How does a small helical protein grip a surface that is part grease and part charge? Our site, on a HEPN domain-containing protein from unclassified Betaproteobacteria, mixed exposed hydrophobic side chains with arginines, lysines and polar loops. Covering the oily parts meant also taking water away from polar groups, which would then need new partners.

The target sequence: MTRDQHLAKALRIVASLRKIPPDANPICVIDGAVIAGYHLGNLLLHGAAVLPDDQHANTPSKLPVPPSRLPTAIQPAFAAFTGLEKLRQEYVRSPAACNASHAKRAWQLLEDMMRAVS

The starting design, a 77-residue minibinder: FPLYRRLLRPLEAVAPRGLTEDEEFLMDELESARASMESVEEQARAGASPELVAAIRAHIEESLRYIHDLYVEEVGQ

Here is the predicted structure of the unmutated complex.
């Protein structure tokens, strides 16, 4: 998937998320933020030539190198993506109670990633 | 959510033999979509507004389309 295809899919997910208040469905907001983050993360990996366009990283934990060894320019975005993955593991994929503050944190992390691509 | 079952069924069929890394990723993504689906169903039962439920359901369909696109690219289906 190319950089433009990732961007278009990320923007489609973000537009859908903006219709859902974080306090209305925190689980859905966090999961959607991770999906948008997946696309933005791969966009950044292609832009930095870490991965060719015909490859992708499914999650930050499956990168061929640790996030700390990525180009410095994209490291903050991948710190944000790692934070999104942790929120989903804790509050979407486990029985822990999920609330609006968790969803707002996910939005903040997603916005950090969006700034990195703009 | 008929796309959810269409994505889940083939993965469950091969699960006993051991999933590939890509199939495990798709299963994990489907589990997150299931959590969202269960959450909106609870809200609908509790009387949440039809407009809000519709917006959340539409977003969940976008999430399932994302998983479908991954499945096509990774498994070639």
């Amino acid at each position: 998937m190319t950089r433009d295809q990732h961007l278009a899919k990320a923007l489609r997910i973000v537009a859908s998320l903006r219709k859902i208040p974080p306090d209305a469905n925190p689980i859905c907001v966090i999961d959607g933020a991770v999906i948008a983050g997946y696309h933005l993360g791969n966009l950044l990996l292609h832009g930095a030539a870490v991965l060719p366009d015909d490859q992708h990283a499914n999650t930050p934990s499956k990168l061929p190198v640790p996030p700390s060894r990525l180009p410095t320019a994209i490291q903050p975005a991948f710190a944000a993506f790692t934070g999104l993955e942790k929120l989903r593991q804790e509050y979407v994929r486990s029985p822990a109670a999920c609330n609006a503050s968790h969803a707002k944190r996910a939005w903040q992390l997603l916005e950090d990633m969006m700034r990195a691509v703009s | 959510f008929p796309l959810y079952r269409r994505l889940l069924r083939p993965l469950e069929a091969v699960a006993p033999r051991g999933l590939t890394e890509d199939e495990e990723f798709l299963m994990d993504e489907l589990e997150s979509a299931r959590a969202s689906m269960e959450s909106v169903e609870e809200q609908a039962r509790a009387g949440a507004s039809p407009e809000l439920v519709a917006a959340i359901r539409a977003h969940i369909e976008e999430s399932l389309r994302y998983i479908h696109d991954l499945y096509v690219e990774e498994v070639g289906q």

Every structure and every effect on binding described here was computed, and none was measured. The binder met the target with its second and third helices, and each trial was made on, and compared with, the best design so far.

## Trial 1: Position 35

Swapping Ala35 to Val, in the binder's second helix, gave a better predicted binder. Alanine had only grazed the target's Ile27 and Val92, whereas valine rested against both. Its extra methyl groups probably filled a small hydrophobic gap, and the swap was kept.

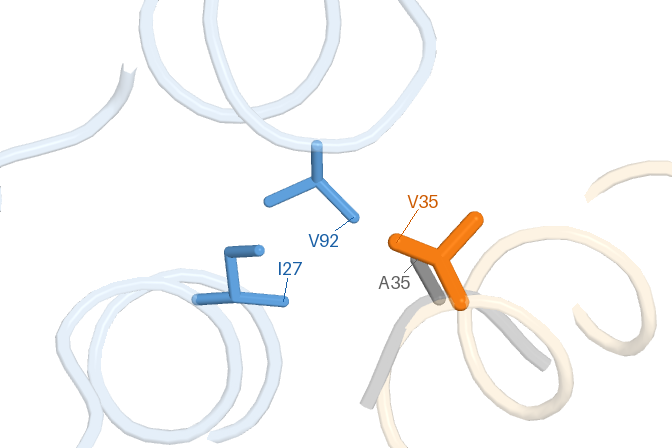
Binder Ala35 to Val beside target Ile27 and Val92, with the old side chain in gray, the new one in orange and target residues in blue. Only one of the repeated predictions is pictured each time, with dashes for its possible hydrogen bonds; the text counts only contacts that most of the models share.

## Trial 2: Position 43

Gln43 to Asn, further along that helix, was predicted to stabilize the complex. Both amides hydrogen-bonded to the target's Asn25 and the backbone of its Ala24. The shorter side chain may have suited the distance better, and binder Ser39 now also touched target Ile27. Asn43 was carried forward.

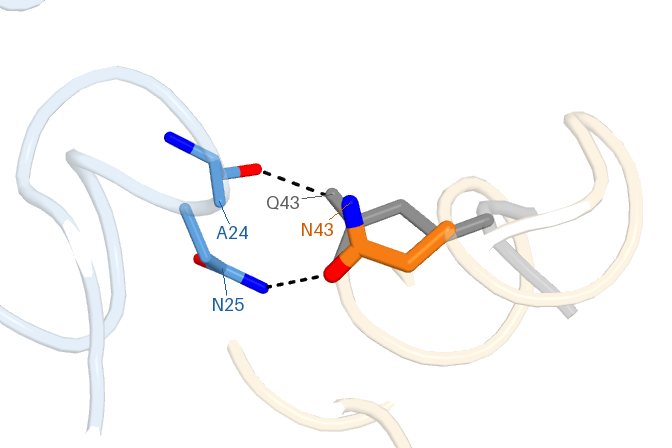
Binder Gln43 to Asn, with target Ala24 and Asn25.

## Trial 3: Position 29

With Glu29 changed to Trp, the design was a far poorer predicted binder. The second-helix glutamate had formed salt bridges with target Arg88 and Arg93. Tryptophan lay against target Val34, Ile35 and Arg88 instead, and binder Ser32 lost its hydrogen bond to Arg93. Binder Asp28 took over the salt bridges, but apparently could not make up for the glutamate.

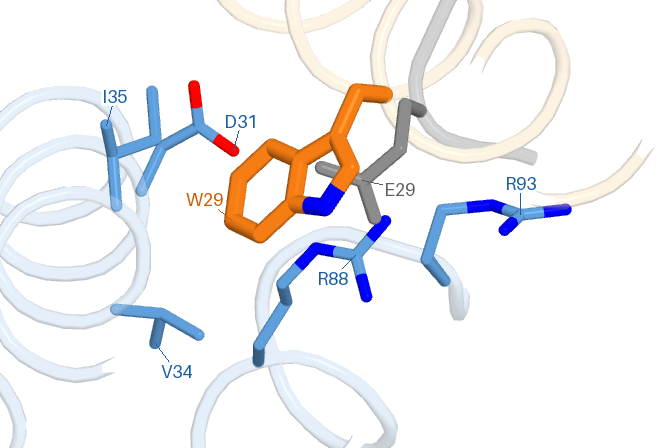
Binder Glu29 to Trp, with target Asp31, Val34, Ile35, Arg88 and Arg93.

## Trial 4: Positions 43, 60 and 73

Together, Asn43 to Glu, Ile60 to Ser and Glu73 to Val were predicted to destabilize the complex greatly. Glu43 still bonded to target Asn25 but no longer to the Ala24 backbone. On the binder's third helix, Ser60 gave up isoleucine's contact with target Cys28, while Val73 settled against target His56. Either loss could have mattered, but the trial could not separate the swaps.

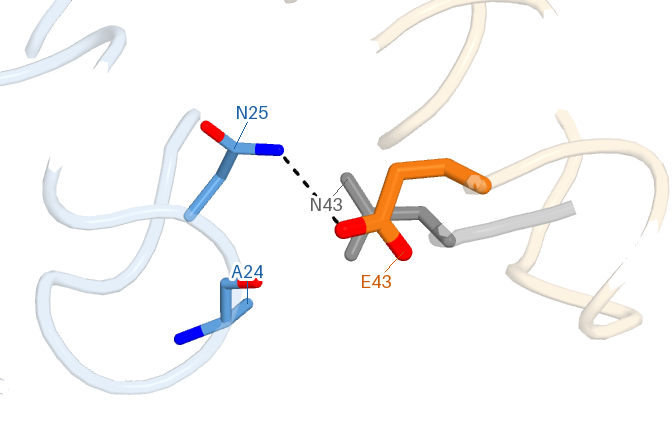
Binder Asn43 to Glu, with target Ala24 and Asn25.

## Trial 5: Position 35

Val35 to Phe made a poorer predicted binder. The ring still touched target Val92, but left Ile27 for Arg93. Since valine had also beaten alanine, this spot seemed to suit a medium-sized hydrophobic group.

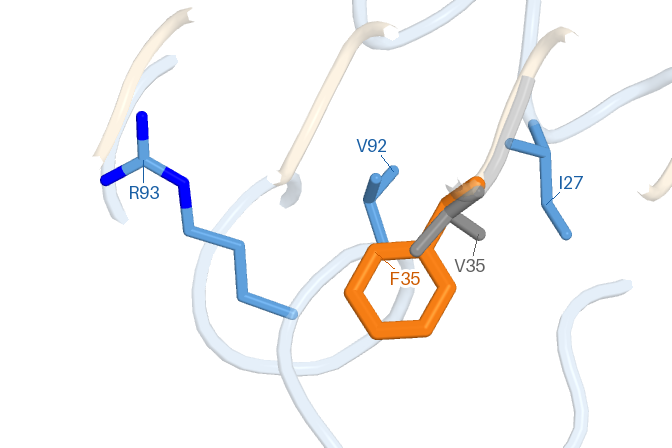
Binder Val35 to Phe, with target Ile27, Val92 and Arg93.

## Trial 6: Position 74

Changing Glu74 to Met, near the end of the binder's third helix, left predicted binding about the same. Glutamate had hydrogen-bonded to target His56 and leaned on it, while methionine lay against target Asn58. The exchange looked roughly even, and Glu74 stayed.

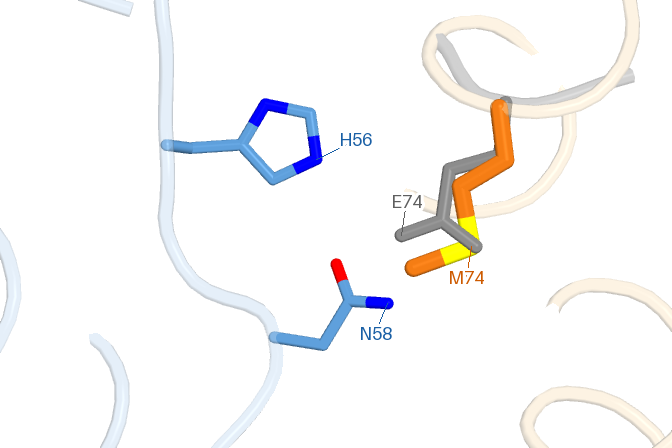
Binder Glu74 to Met, with target His56 and Asn58.

## Trial 7: Position 32

Ser32 to Glu, in the second helix, yielded a much poorer predicted binder. Serine had hydrogen-bonded to target Arg93, but the variant could not be placed reliably on the target, so its contacts were unknown. An acid near arginine sounds attractive. It may, however, have been too long for the space, or repelled by target Asp31 and the binder's own acids.

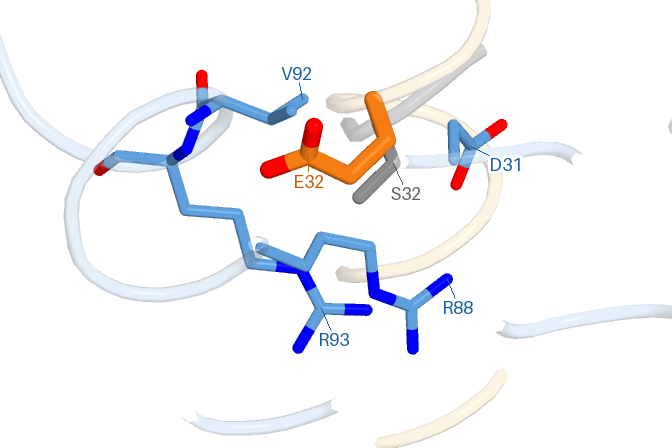
Binder Ser32 to Glu, laid onto the earlier design's pose, with target Asp31, Arg88, Val92 and Arg93.

## Trial 8: Position 74

Glu74 to Leu made no real difference to the predicted stability of the complex. Leucine found no lasting partner, and binder Glu21 lost its salt bridge to target Lys62. As with methionine, giving up the bond to target His56 cost little, suggesting that glutamate contributed little overall. The swap was not kept.

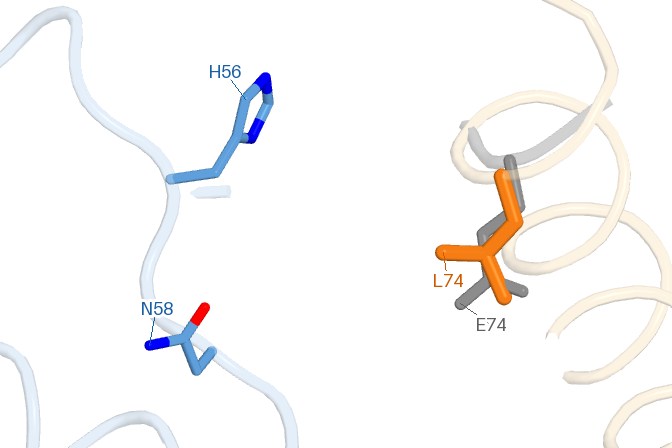
Binder Glu74 to Leu, with target His56 and Asn58.

## Trial 9: Position 70

Leu70 to Tyr, in the third helix, was predicted to destabilize the complex. Leucine had sat against target Tyr38, whereas tyrosine reached to target Asn58 and hydrogen-bonded there. Binder His59 also lost a bond to the backbone of target Cys28. The new polar contact was probably worth less than the hydrophobic one it replaced.

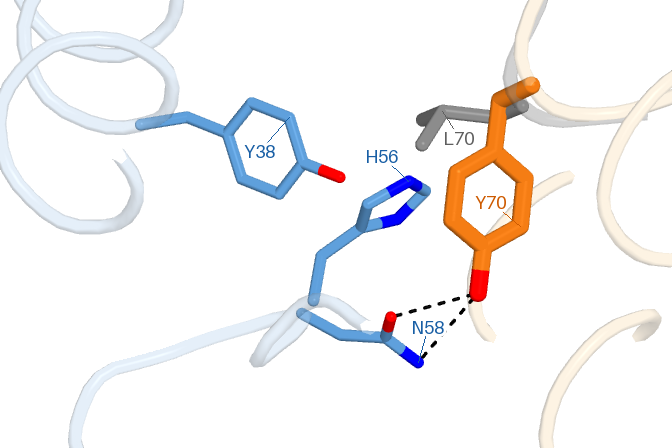
Binder Leu70 to Tyr, with target Tyr38, His56 and Asn58.

## Trial 10: Position 29

A far poorer predicted binder came from Glu29 to Met. Methionine touched target Ile35 but could not pair with the arginines. Binder Asp28 again picked up the salt bridges, while both its backbone and binder Ser32 lost their hydrogen bonds to target Arg93. A flexible hydrophobe had now fared like a bulky one, pointing to the missing carboxylate as the likely cause.

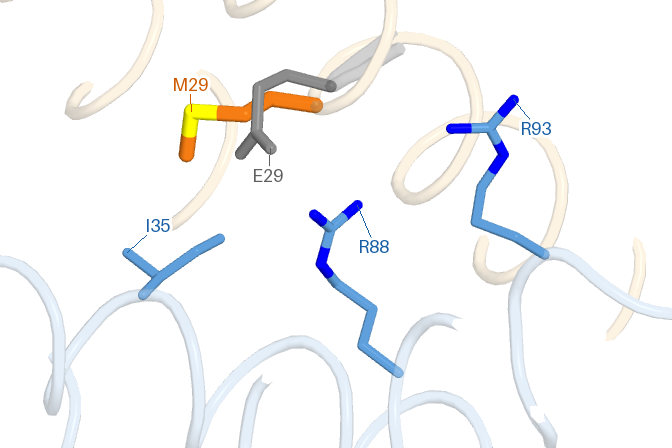
Binder Glu29 to Met, with target Ile35, Arg88 and Arg93.

## Trial 11: Position 74

Glu74 to Gln produced a better predicted binder. Glutamine kept the contact with target His56 and added hydrogen bonds to target Tyr38 and Asn58. Nearby, binder Asp22 bonded to His56 and Asn58, and binder Phe25 met Tyr38. Losing the charge alone had not helped with methionine or leucine, so the gain plausibly came from an amide's ability to both donate and accept hydrogen bonds. Gln74 joined the best design so far.

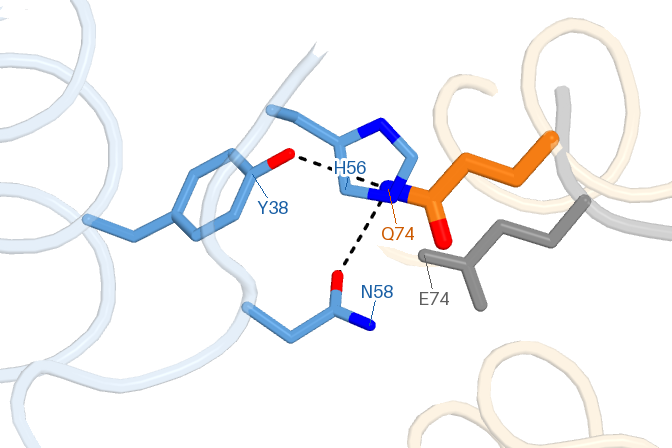
Binder Glu74 to Gln, with target Tyr38, His56 and Asn58.

## Trial 12: Position 31

Predicted binding was essentially unchanged by Glu31 to Ala. Although this position lay on the binder's second helix, neither side chain made a persistent contact with the target. Glu31 remained.

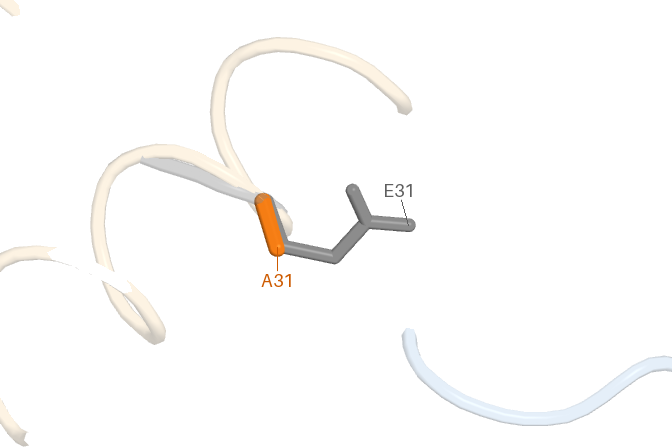
Binder Glu31 to Ala, with no target residue close enough to be drawn.

## Trial 13: Position 43

Asn43 to Met was predicted to destabilize the complex severely. Methionine still lay against target Ala24 and Asn25, but the hydrogen bonds to both were gone. It probably covered polar groups in this loop without satisfying them, as asparagine and glutamine had been able to do.

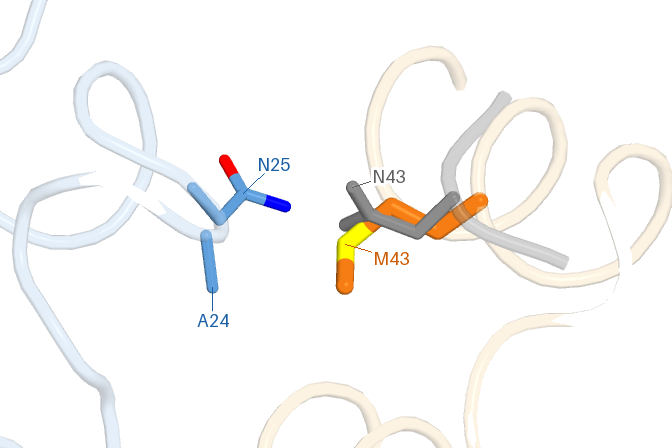
Binder Asn43 to Met, with target Ala24 and Asn25.

## Trial 14: Position 28

The swap of Asp28 to Tyr, in the second helix, led to a poorer predicted binder. The backbone hydrogen bond to target Arg93 survived, and the ring lay against target Arg88 and Arg93. But binder Glu29 lost its salt bridge to Arg93, so the ring may have disturbed that pairing, besides removing a negative charge near the arginines.

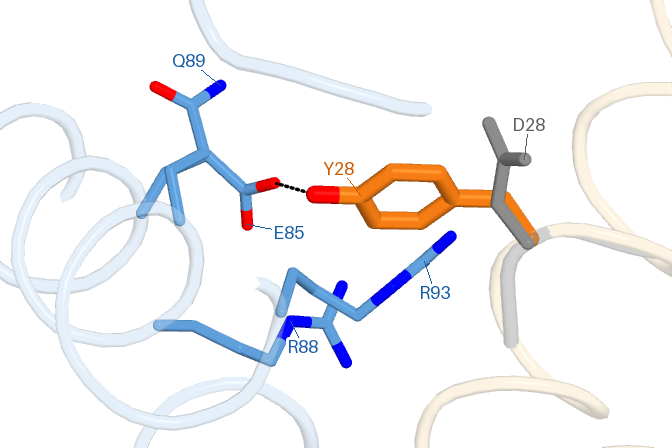
Binder Asp28 to Tyr, with target Glu85, Arg88, Gln89 and Arg93.

## Trial 15: Positions 36, 66 and 76

In combination, Ser36 to Asn, Tyr66 to Asp and Gly76 to Leu were predicted to stabilize the complex. In the second helix, where serine had barely reached the target, Asn36 nestled against target Cys28 and hydrogen-bonded to target Asp31. In the third, Tyr66 had covered target Ile35, Tyr38 and His39, whereas Asp66 formed a salt bridge with target Lys9 and a hydrogen bond to His39. Position 76 stayed clear of the target before and after.

Meanwhile binder Val35 lost touch with target Ile27, and binder Gln74 with target Asn58. The new polar pairings may have outweighed these losses, though no single swap could be credited. All three were kept.

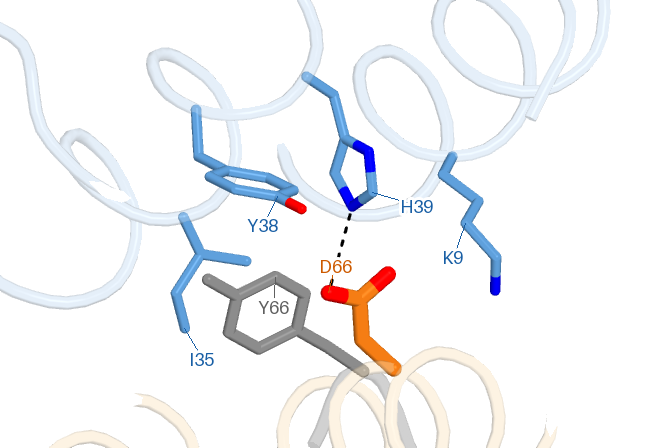
Binder Tyr66 to Asp, with target Lys9, Ile35, Tyr38 and His39.

## Trial 16: Positions 21, 39 and 73

Making Glu21 to Lys, Ser39 to His and Glu73 to Ser at once gave a far poorer predicted binder. Binder Lys21 left target Lys62, perhaps through charge repulsion, and made a backbone hydrogen bond with target Asn58. Binder His39 touched target Ile27 but lacked serine's bond to target Asn25, and Ser73 lost glutamate's bond to the backbone of target Met1. Binder Glu29 also let go of target Arg93. The damage could not be assigned to any one swap.

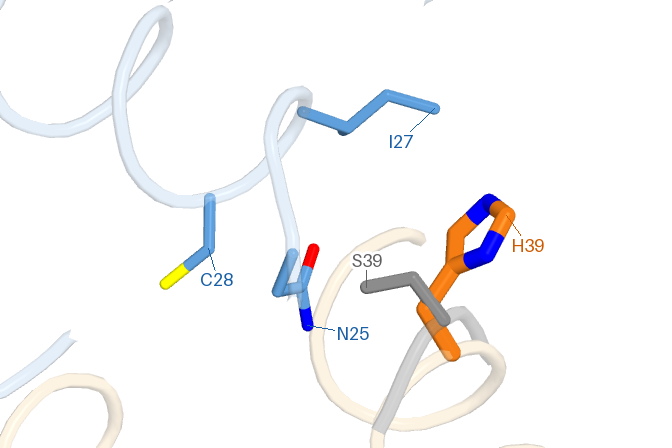
Binder Ser39 to His, with target Asn25, Ile27 and Cys28.

## What this target wants

The best design overall came from trial 15 and carried Ala35 to Val, Ser36 to Asn, Gln43 to Asn, Tyr66 to Asp, Gly76 to Leu and Glu74 to Gln. It was a far better predicted binder than the start, with a confidently modelled interface.

Its sequence: FPLYRRLLRPLEAVAPRGLTEDEEFLMDELESARVNMESVEENARAGASPELVAAIRAHIEESLRDIHDLYVEQVLQ

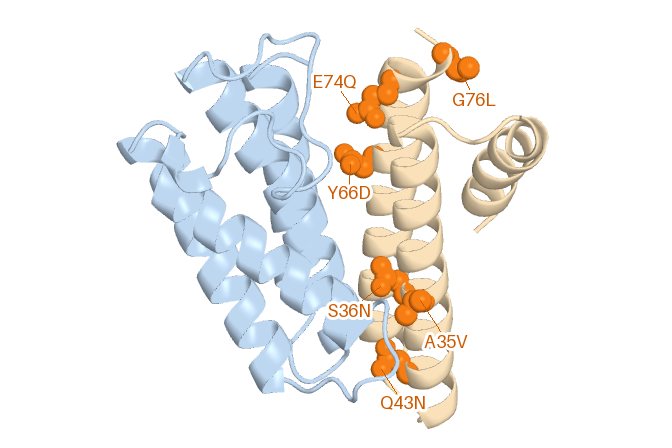
The whole final complex, with the target in pale blue, the binder in pale orange and side chains that differ from the start as orange spheres.

Along the binder's second helix, the predictions favored glutamate at 29 facing target Arg88 and Arg93, with Asp28 and a small Ser32 alongside. They favored valine at 35 against target Val92, and a short amide at 43 for target Ala24 and Asn25.

Along the third helix, they favored leucine at 70 against target Tyr38, and glutamine at 74 near Tyr38 and His56. Binder Asn36 and Asp66, paired with target Asp31 and Lys9, were supported only as part of a group. Binder Ile56, His59 and Ile60 covered the target patch around Ile20 and Cys28, and binder Glu62 and Asp69 met target Arg12 and Lys9, though none was tested alone.

The predictions argued against hydrophobic replacements at binder positions 29 and 43, glutamate at 32, and aromatic rings at 28, 35 and 70. Overall, they favored compact side chains that gave the target's charged and polar groups a partner.